User: Here is a minibinder designed against a CBS domain-containing protein from an unclassified Bacteriovorax. How does it sit?

Target, possibly one domain of the protein: MTELVELLEYTISELGANKPKLVLQTDKVSKALNLMRENGATSCLVVNEDASLAGIITERDIIQNITGHDELLNDPIEKHMTKDPQTVKANDSVIIALSLMSRGKFRNLPVIDMEGKATGVINMSDVMLFFTNHLRDD

Starting binder: MSLKELIEILERALGQAQEDTREFNAALENVSPGNRALGQSWVERYDGEIRTIEKVLRRLRRAYRRARRRRR

The predicted pose of the binder on its target:
Amino acid sequence: MTELVELLEYTISELGANKPKLVLQTDKVSKALNLMRENGATSCLVVNEDASLAGIITERDIIQNITGHDELLNDPIEKHMTKDPQTVKANDSVIIALSLMSRGKFRNLPVIDMEGKATGVINMSDVMLFFTNHLRDD
Amino acid sequence: MSLKELIEILERALGQAQEDTREFNAALENVSPGNRALGQSWVERYDGEIRTIEKVLRRLRRAYRRARRRRR
């Protein structure tokens, strides 16, 4: 029981967010695809030039909307990204992040700082792995 | 948040992950050969996620049943 209570209290900073792959709204969709391929990533965060978050483009966007339509690889990312996505901060709870992803039906959640700049990304797998590492079999 | 509520959130996440995996596999049938390996790697990630959610759910459901027995 103590372990479960601790899970409710862990923060995103304690989980540790992944280093995000960053693109600009005006970059081509092909750039996001290449970054995901090269890094084994499932998303790119779309930022403004000052590093503030503008959106997210994910593996789902690529597979469902872009594959089979190679002409769309030359589109600007802003045409295919999710604008103004839900975000969290490093001091938010891991449980809040899980609830947001589950209710919003998305798997990648940007982490921003107090200035709105993109500092990380977490996904459902990160949270689940964190839980398994912090739960003991009794 | 209660243990029951956490279980319900994870059950929703599991169902969504299973549906996403089915949709993704269907989409991969139409993917050009150059993108197939990348898409398959994403499917493998989703399969792993499903297994991990199921493992966490098993542990949480066990804990929930133990807590209910102690209250009775």

Advisor: The structures and binding changes discussed here are all computed, and none is measured. The binder lays two helices across a largely helical surface. On its first helix, I9 and L10 meet target L98, and D20 forms salt bridges with target R60 and R107. On its second, W42 nestles among target M36, E59, I62 and I63, E49 pairs with target R107, and R59 reaches the backbone of target T132 and L135. Each variant is compared with the parent, the best design so far.

User: Does E23H+E49A raise, lower or preserve predicted binding?

Advisor: It lowers it, so the parent stays. Binder position 23 only grazes target Q64 either way. Alanine at 49 gives up the salt bridge to target R107, the hydrogen bond to S125 and the contact with M124. That loss is the likelier cause, though the two replacements are not separated.

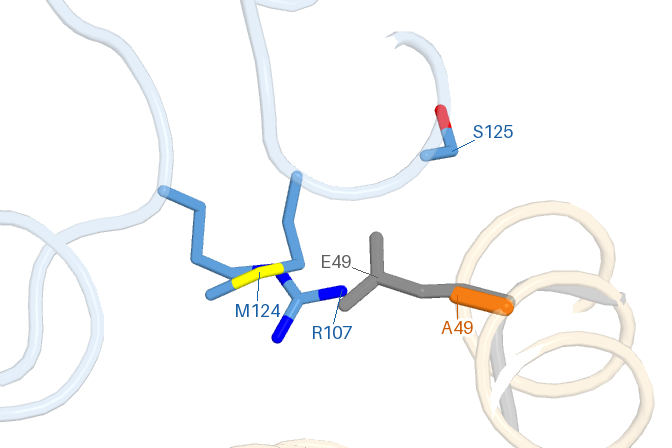
E49A beside target R107, M124 and S125, with the old side chain gray, the new one orange and target residues blue. In every panel, a dashed line is a polar contact in that particular model; only those that persist from model to model count as bonds in the text.

User: How would you rate S41Q: helps, hurts or neutral?

Advisor: Neutral in the prediction, and it is not kept. Neither serine nor the longer glutamine makes a lasting contact with the target here.

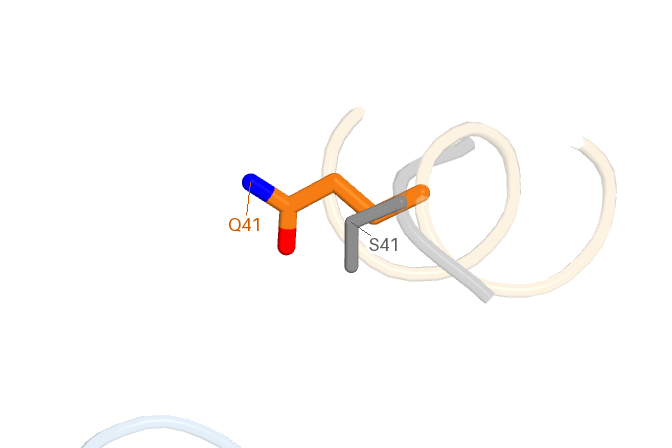
S41Q, with no target residue near enough to be drawn.

User: Does E49N+A63M favour or disfavour binding?

Advisor: It is predicted to do neither, and the parent stands. Binder N49 loses the salt bridge and only brushes target S125, while M63 gains contact with target L135. Either the gain offsets the loss, or that salt bridge is dispensable.

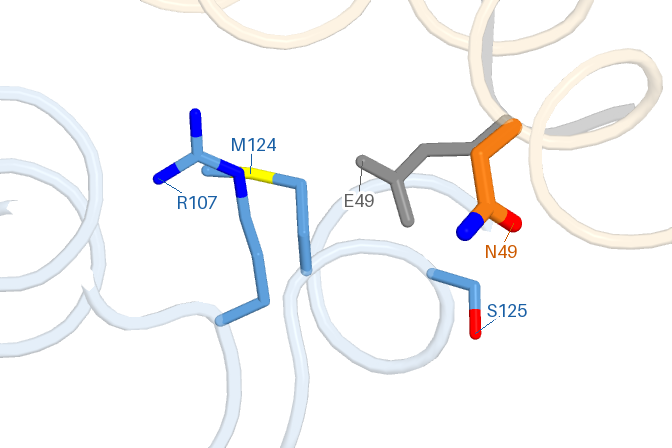
E49N with target R107, M124 and S125.

User: Might the I9L variant be expected to bind more poorly?

Advisor: No; it should bind better, and it becomes the parent. Leucine keeps isoleucine's contacts with target L98 and S99 and adds R103, although a backbone hydrogen bond to target S102 goes. Elsewhere, binder R62 gains a salt bridge to target D137. Leucine branches farther from the backbone and suits helices well, which may improve the fit.

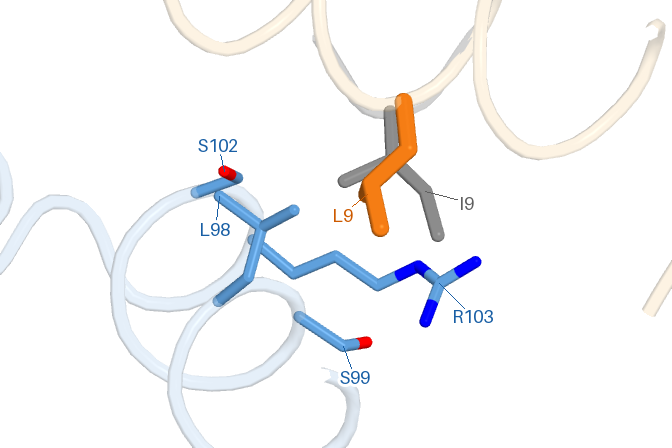
I9L with target L98, S99, S102 and R103.

User: What is E49D+R71W predicted to do to binding?

Advisor: Preserve it, so the I9L parent remains. Aspartate is shorter than glutamate and no longer touches target M124, but it still pairs with target R107 and hydrogen-bonds to S125. Binder position 71 has no stable target contact with either side chain.

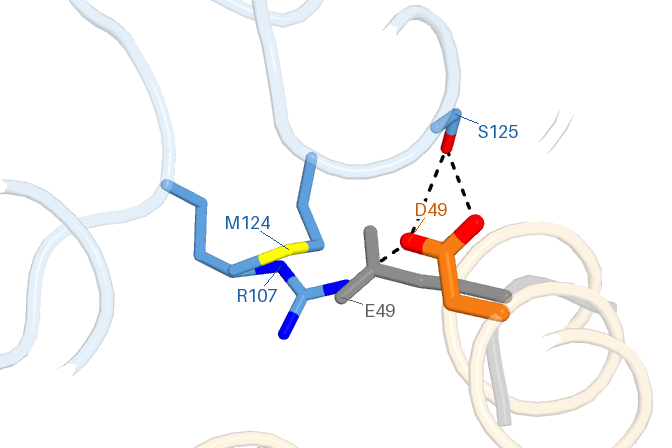
E49D with target R107, M124 and S125.

User: Is F24T+I53T helpful, harmful or neutral?

Advisor: Helpful, by the prediction, and both replacements join I9L in the parent. Binder F24 lies against target E59, R60 and I63, whereas T24 touches only I63. T53 meets target M128 just as isoleucine does, and binder L9 gains the backbone hydrogen bond to target S102. Removing a bulky ring beside charged residues may let the helices settle, but the contacts do not clearly explain the gain, and neither replacement can be credited alone.

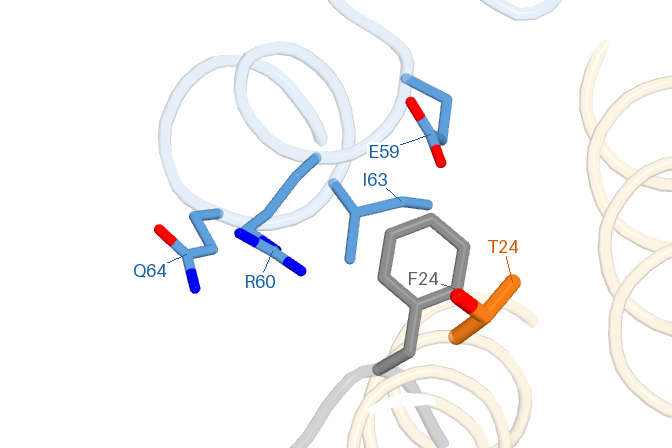
F24T with target E59, R60, I63 and Q64.

User: Would W42N favour or disfavour binding?

Advisor: It disfavours binding in the model and is dropped. The tryptophan spans target M36, E59, I62 and I63 and hydrogen-bonds to the backbone of target A41. Asparagine reaches only E59, with which it forms a hydrogen bond. A small polar group apparently cannot replace a broad ring covering this largely hydrophobic patch.

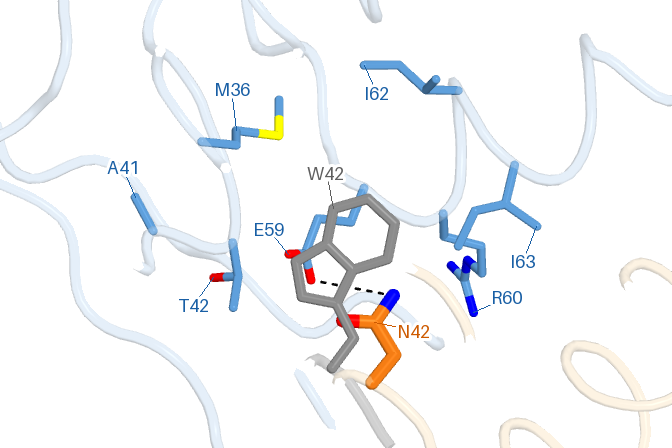
W42N with target M36, A41, E59, I62 and I63.

User: Should we expect poorer binding from S41Q+R45I?

Advisor: No; binding should be similar, and the parent is unchanged. Binder Q41 now hydrogen-bonds to the backbone of target R37. I45 keeps arginine's contact with target T42 but cannot make its hydrogen bond to the backbone of target G40. The two may cancel, or both bonds may matter little.

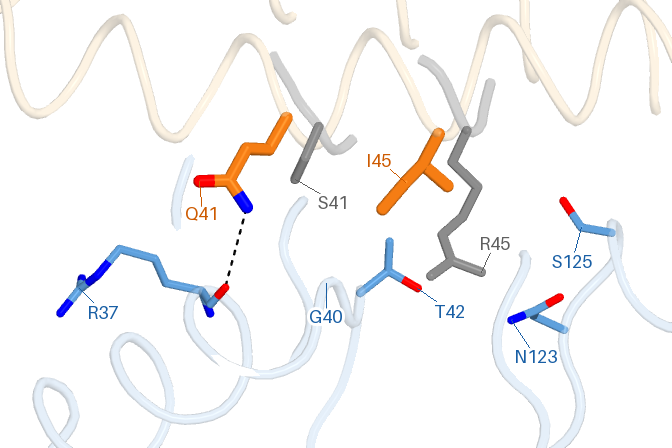
R45I and S41Q with target R37, G40 and T42.

User: Does W42N+E49D raise, lower or preserve binding?

Advisor: It lowers predicted binding sharply, and neither replacement is kept. Binder N42 again touches only target E59. D49 holds on to target R107 and S125 but loses M124 and the bond to the S125 backbone. The drop exceeds that for W42N alone, suggesting that the shorter acid is tolerated less well once the tryptophan is gone.

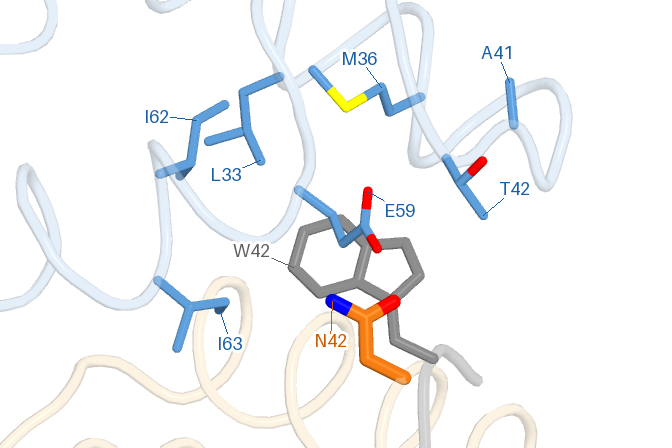
W42N with target M36, A41, E59, I62 and I63.

User: What is your rating for W42Y+Y46A?

Advisor: It hurts, according to the model, so the parent stays. Tyrosine at binder position 42 contacts target E59, R60 and I63 but misses M36, I62 and the A41 backbone. Alanine at 46 loses the hydrogen bond to target E59 and most of the contact with target R107. Both side chains shrink, and either could be responsible.

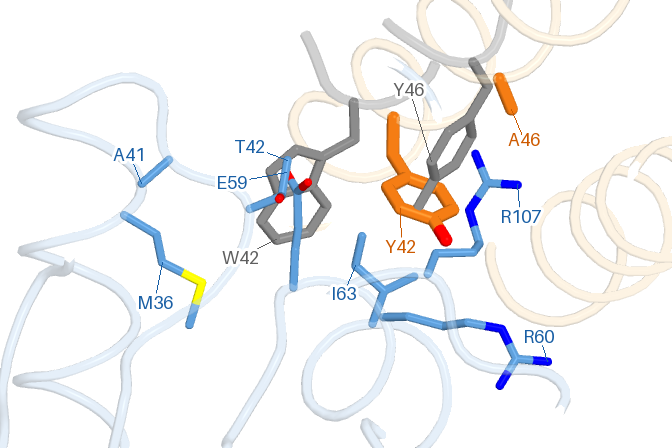
W42Y and Y46A with target M36, E59, R60, I63 and R107.

User: Is R45E favourable or unfavourable for binding?

Advisor: Neither, as predicted, and it is not adopted. The binder trades its contacts with target G40 and T42 for a hydrogen bond to target S125. With charge reversal tolerated here, and isoleucine earlier, position 45 seems undemanding.

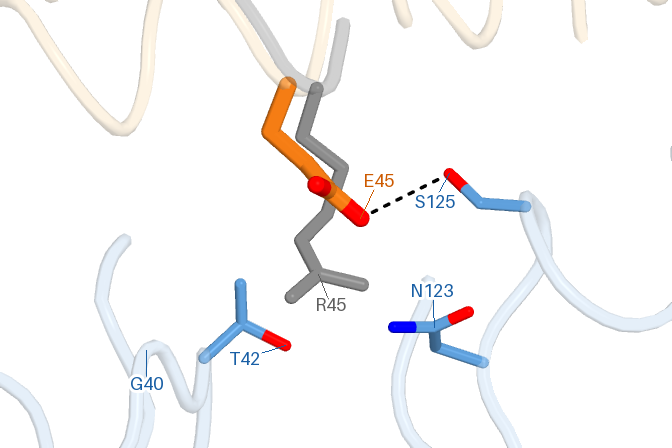
R45E with target G40, T42, N123 and S125.

User: Might L9E bind the target more poorly?

Advisor: No; similar binding is expected, and leucine stays. Binder L9 now rests against target S99, S102 and R103. Glutamate touches target L98, S99 and R103, hydrogen-bonds to both serines and forms a salt bridge with R103. These polar partners plausibly compensate for the lost hydrophobicity. Like leucine, and unlike isoleucine, glutamate is unbranched near the backbone.

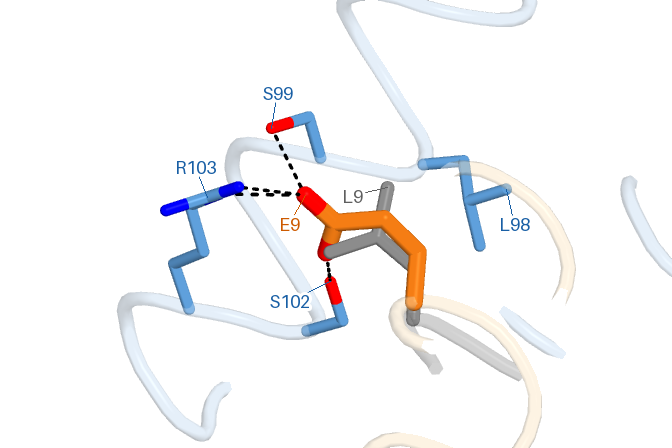
L9E with target L98, S99, S102 and R103.

User: Which way does A17L+R59Y move binding, if at all?

Advisor: The prediction falls steeply, and the variant is discarded. Binder L17 presses against target R107, which alanine only skims. Y59 still touches target L135 but loses arginine's hydrogen bonds to the backbone of target T132 and L135. Crowding at R107, the lost bonds or both could explain it.

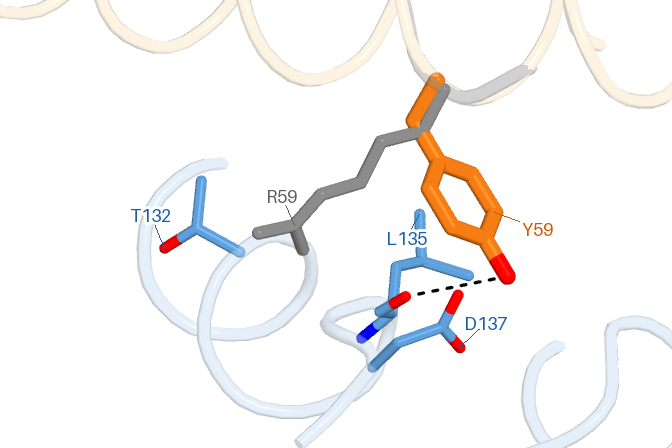
R59Y with target T132, L135 and D137.

User: Does E49F+R59K help, hurt or make no difference?

Advisor: It is predicted to hurt, leaving the parent in place. Binder F49 lies against target M124, S125 and M128 but forfeits the salt bridge and hydrogen bonds. K59 keeps its positive charge and its contact with target L135, yet loses the backbone bonds. Lysine lacks arginine's spread of hydrogen-bond donors, which may matter, though its effect is not isolated.

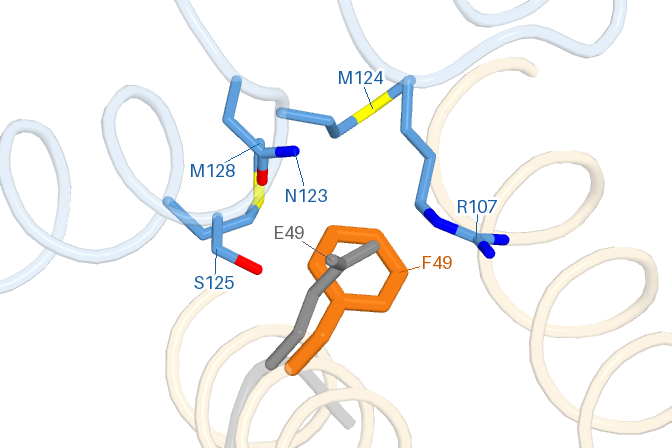
E49F with target R107, M124, S125 and M128.

User: Does Q16D favour or disfavour binding?

Advisor: It does neither in the model and is not carried forward. Binder Q16 makes only glancing contact with target R60, K105 and R107, while aspartate forms a salt bridge with K105. Such a pair may gain little over each charge's interactions with water.

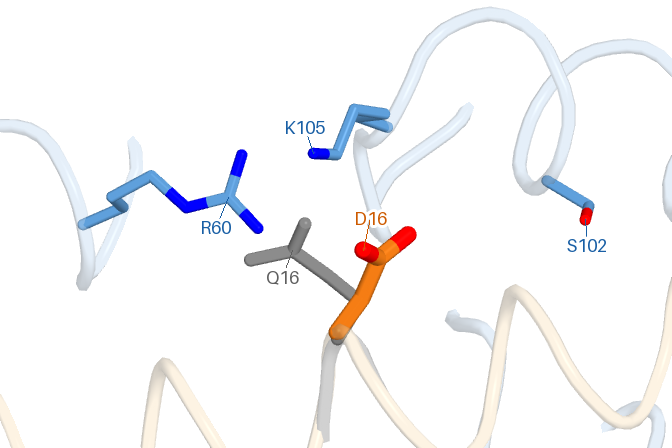
Q16D with target R60, S102 and K105.

User: Would you expect L10R+A17V to bind more poorly?

Advisor: Yes, far poorer binding is expected, and the parent stands. The model cannot place this variant reliably, so its contacts are unknown. In the parent, binder L10 sits against target L98 and M128, a hydrophobic setting where a charge would probably be costly. Valine also adds bulk at 17, near target R107, and may share the blame.

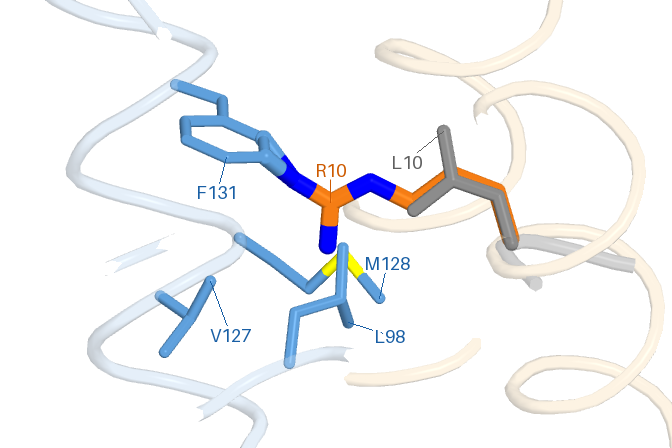
L10R with target L98, V127, M128 and F131.

User: Does N35W raise, lower or preserve binding?

Advisor: It preserves predicted binding, and the parent is retained. The binder swaps a hydrogen bond to target R37 for one to target D70, and the new ring spreads over target L33, I62, I66, T67, G68 and L73. Meanwhile, binder W42 loses target M36. That may offset the gain, but the contacts do not fully explain why the added surface brings no benefit.

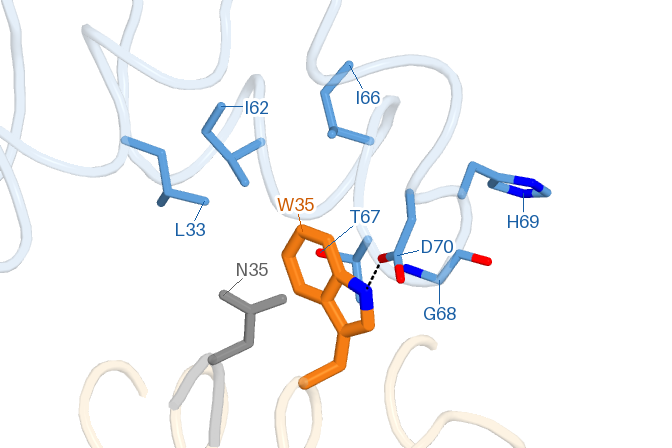
N35W with target L33, I62, I66, T67, G68 and D70.

User: How does A17L+R62Q rate?

Advisor: It hurts predicted binding and is not kept. Binder L17 again leans on target R107, and Q62 loses arginine's salt bridge to target D137. As in the other A17L variant, binder E49 loses target M124 and L9 loses its backbone bond to target S102. This suggests that leucine nudges the interface out of position, though the missing salt bridge may contribute.

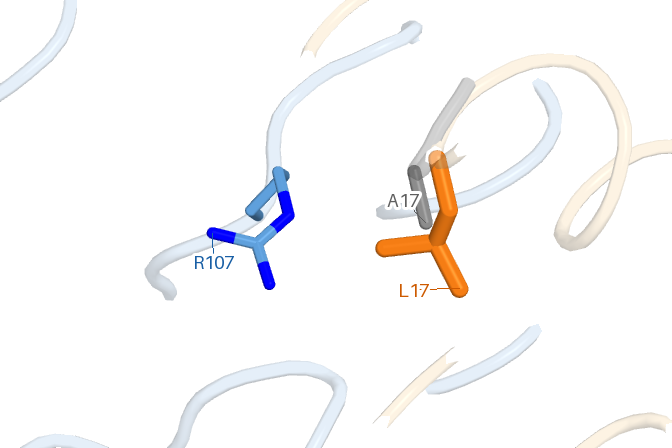
A17L with target R107.

User: Which design is best overall, and what does this target want?

Advisor: The best carries I9L+F24T+I53T and is predicted to bind far better than the start, with a confidently modelled interface.

Final binder: MSLKELIELLERALGQAQEDTRETNAALENVSPGNRALGQSWVERYDGEIRTTEKVLRRLRRAYRRARRRRR

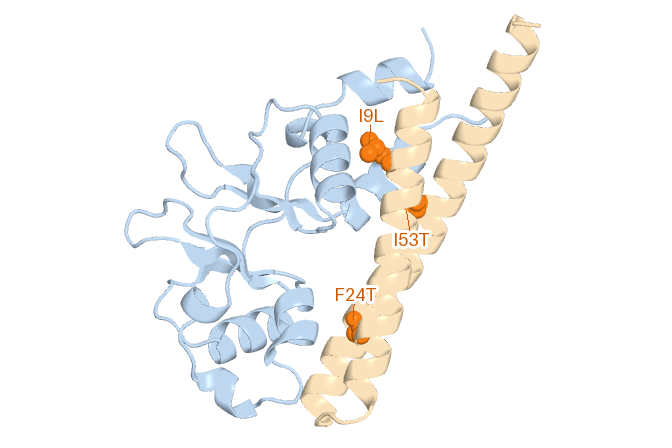
The whole final complex, with the target pale blue, the binder pale orange and side chains that differ from the start as orange spheres.

The predictions favour a large ring at binder position 42, where tryptophan covers target M36, I62 and I63. They also favour leucine or glutamate over isoleucine at binder 9, facing target S99, S102 and R103. Threonines at binder 24 and 53, against target I63 and M128, are favoured as a pair.

With less certainty, because these positions change only alongside others, the predictions favour hydrophobic L10 against target L98 and M128, a small A17 beside target R107, and Y46 bonded to target E59. The same holds for R59 at the backbone of target T132 and L135, R62 near target D137, and a polar residue at binder 49, with glutamate the safest choice near target R107 and S125. Binder D20 pairs with target R60 and R107 but is never varied.

Binder positions 16, 35, 41 and 45 accept the replacements tried without predicted gain, even when contacts are added. The main things to avoid are shrinking binder W42 and, more tentatively, putting a charge at 10, enlarging 17 or losing the backbone hydrogen bonds made by R59.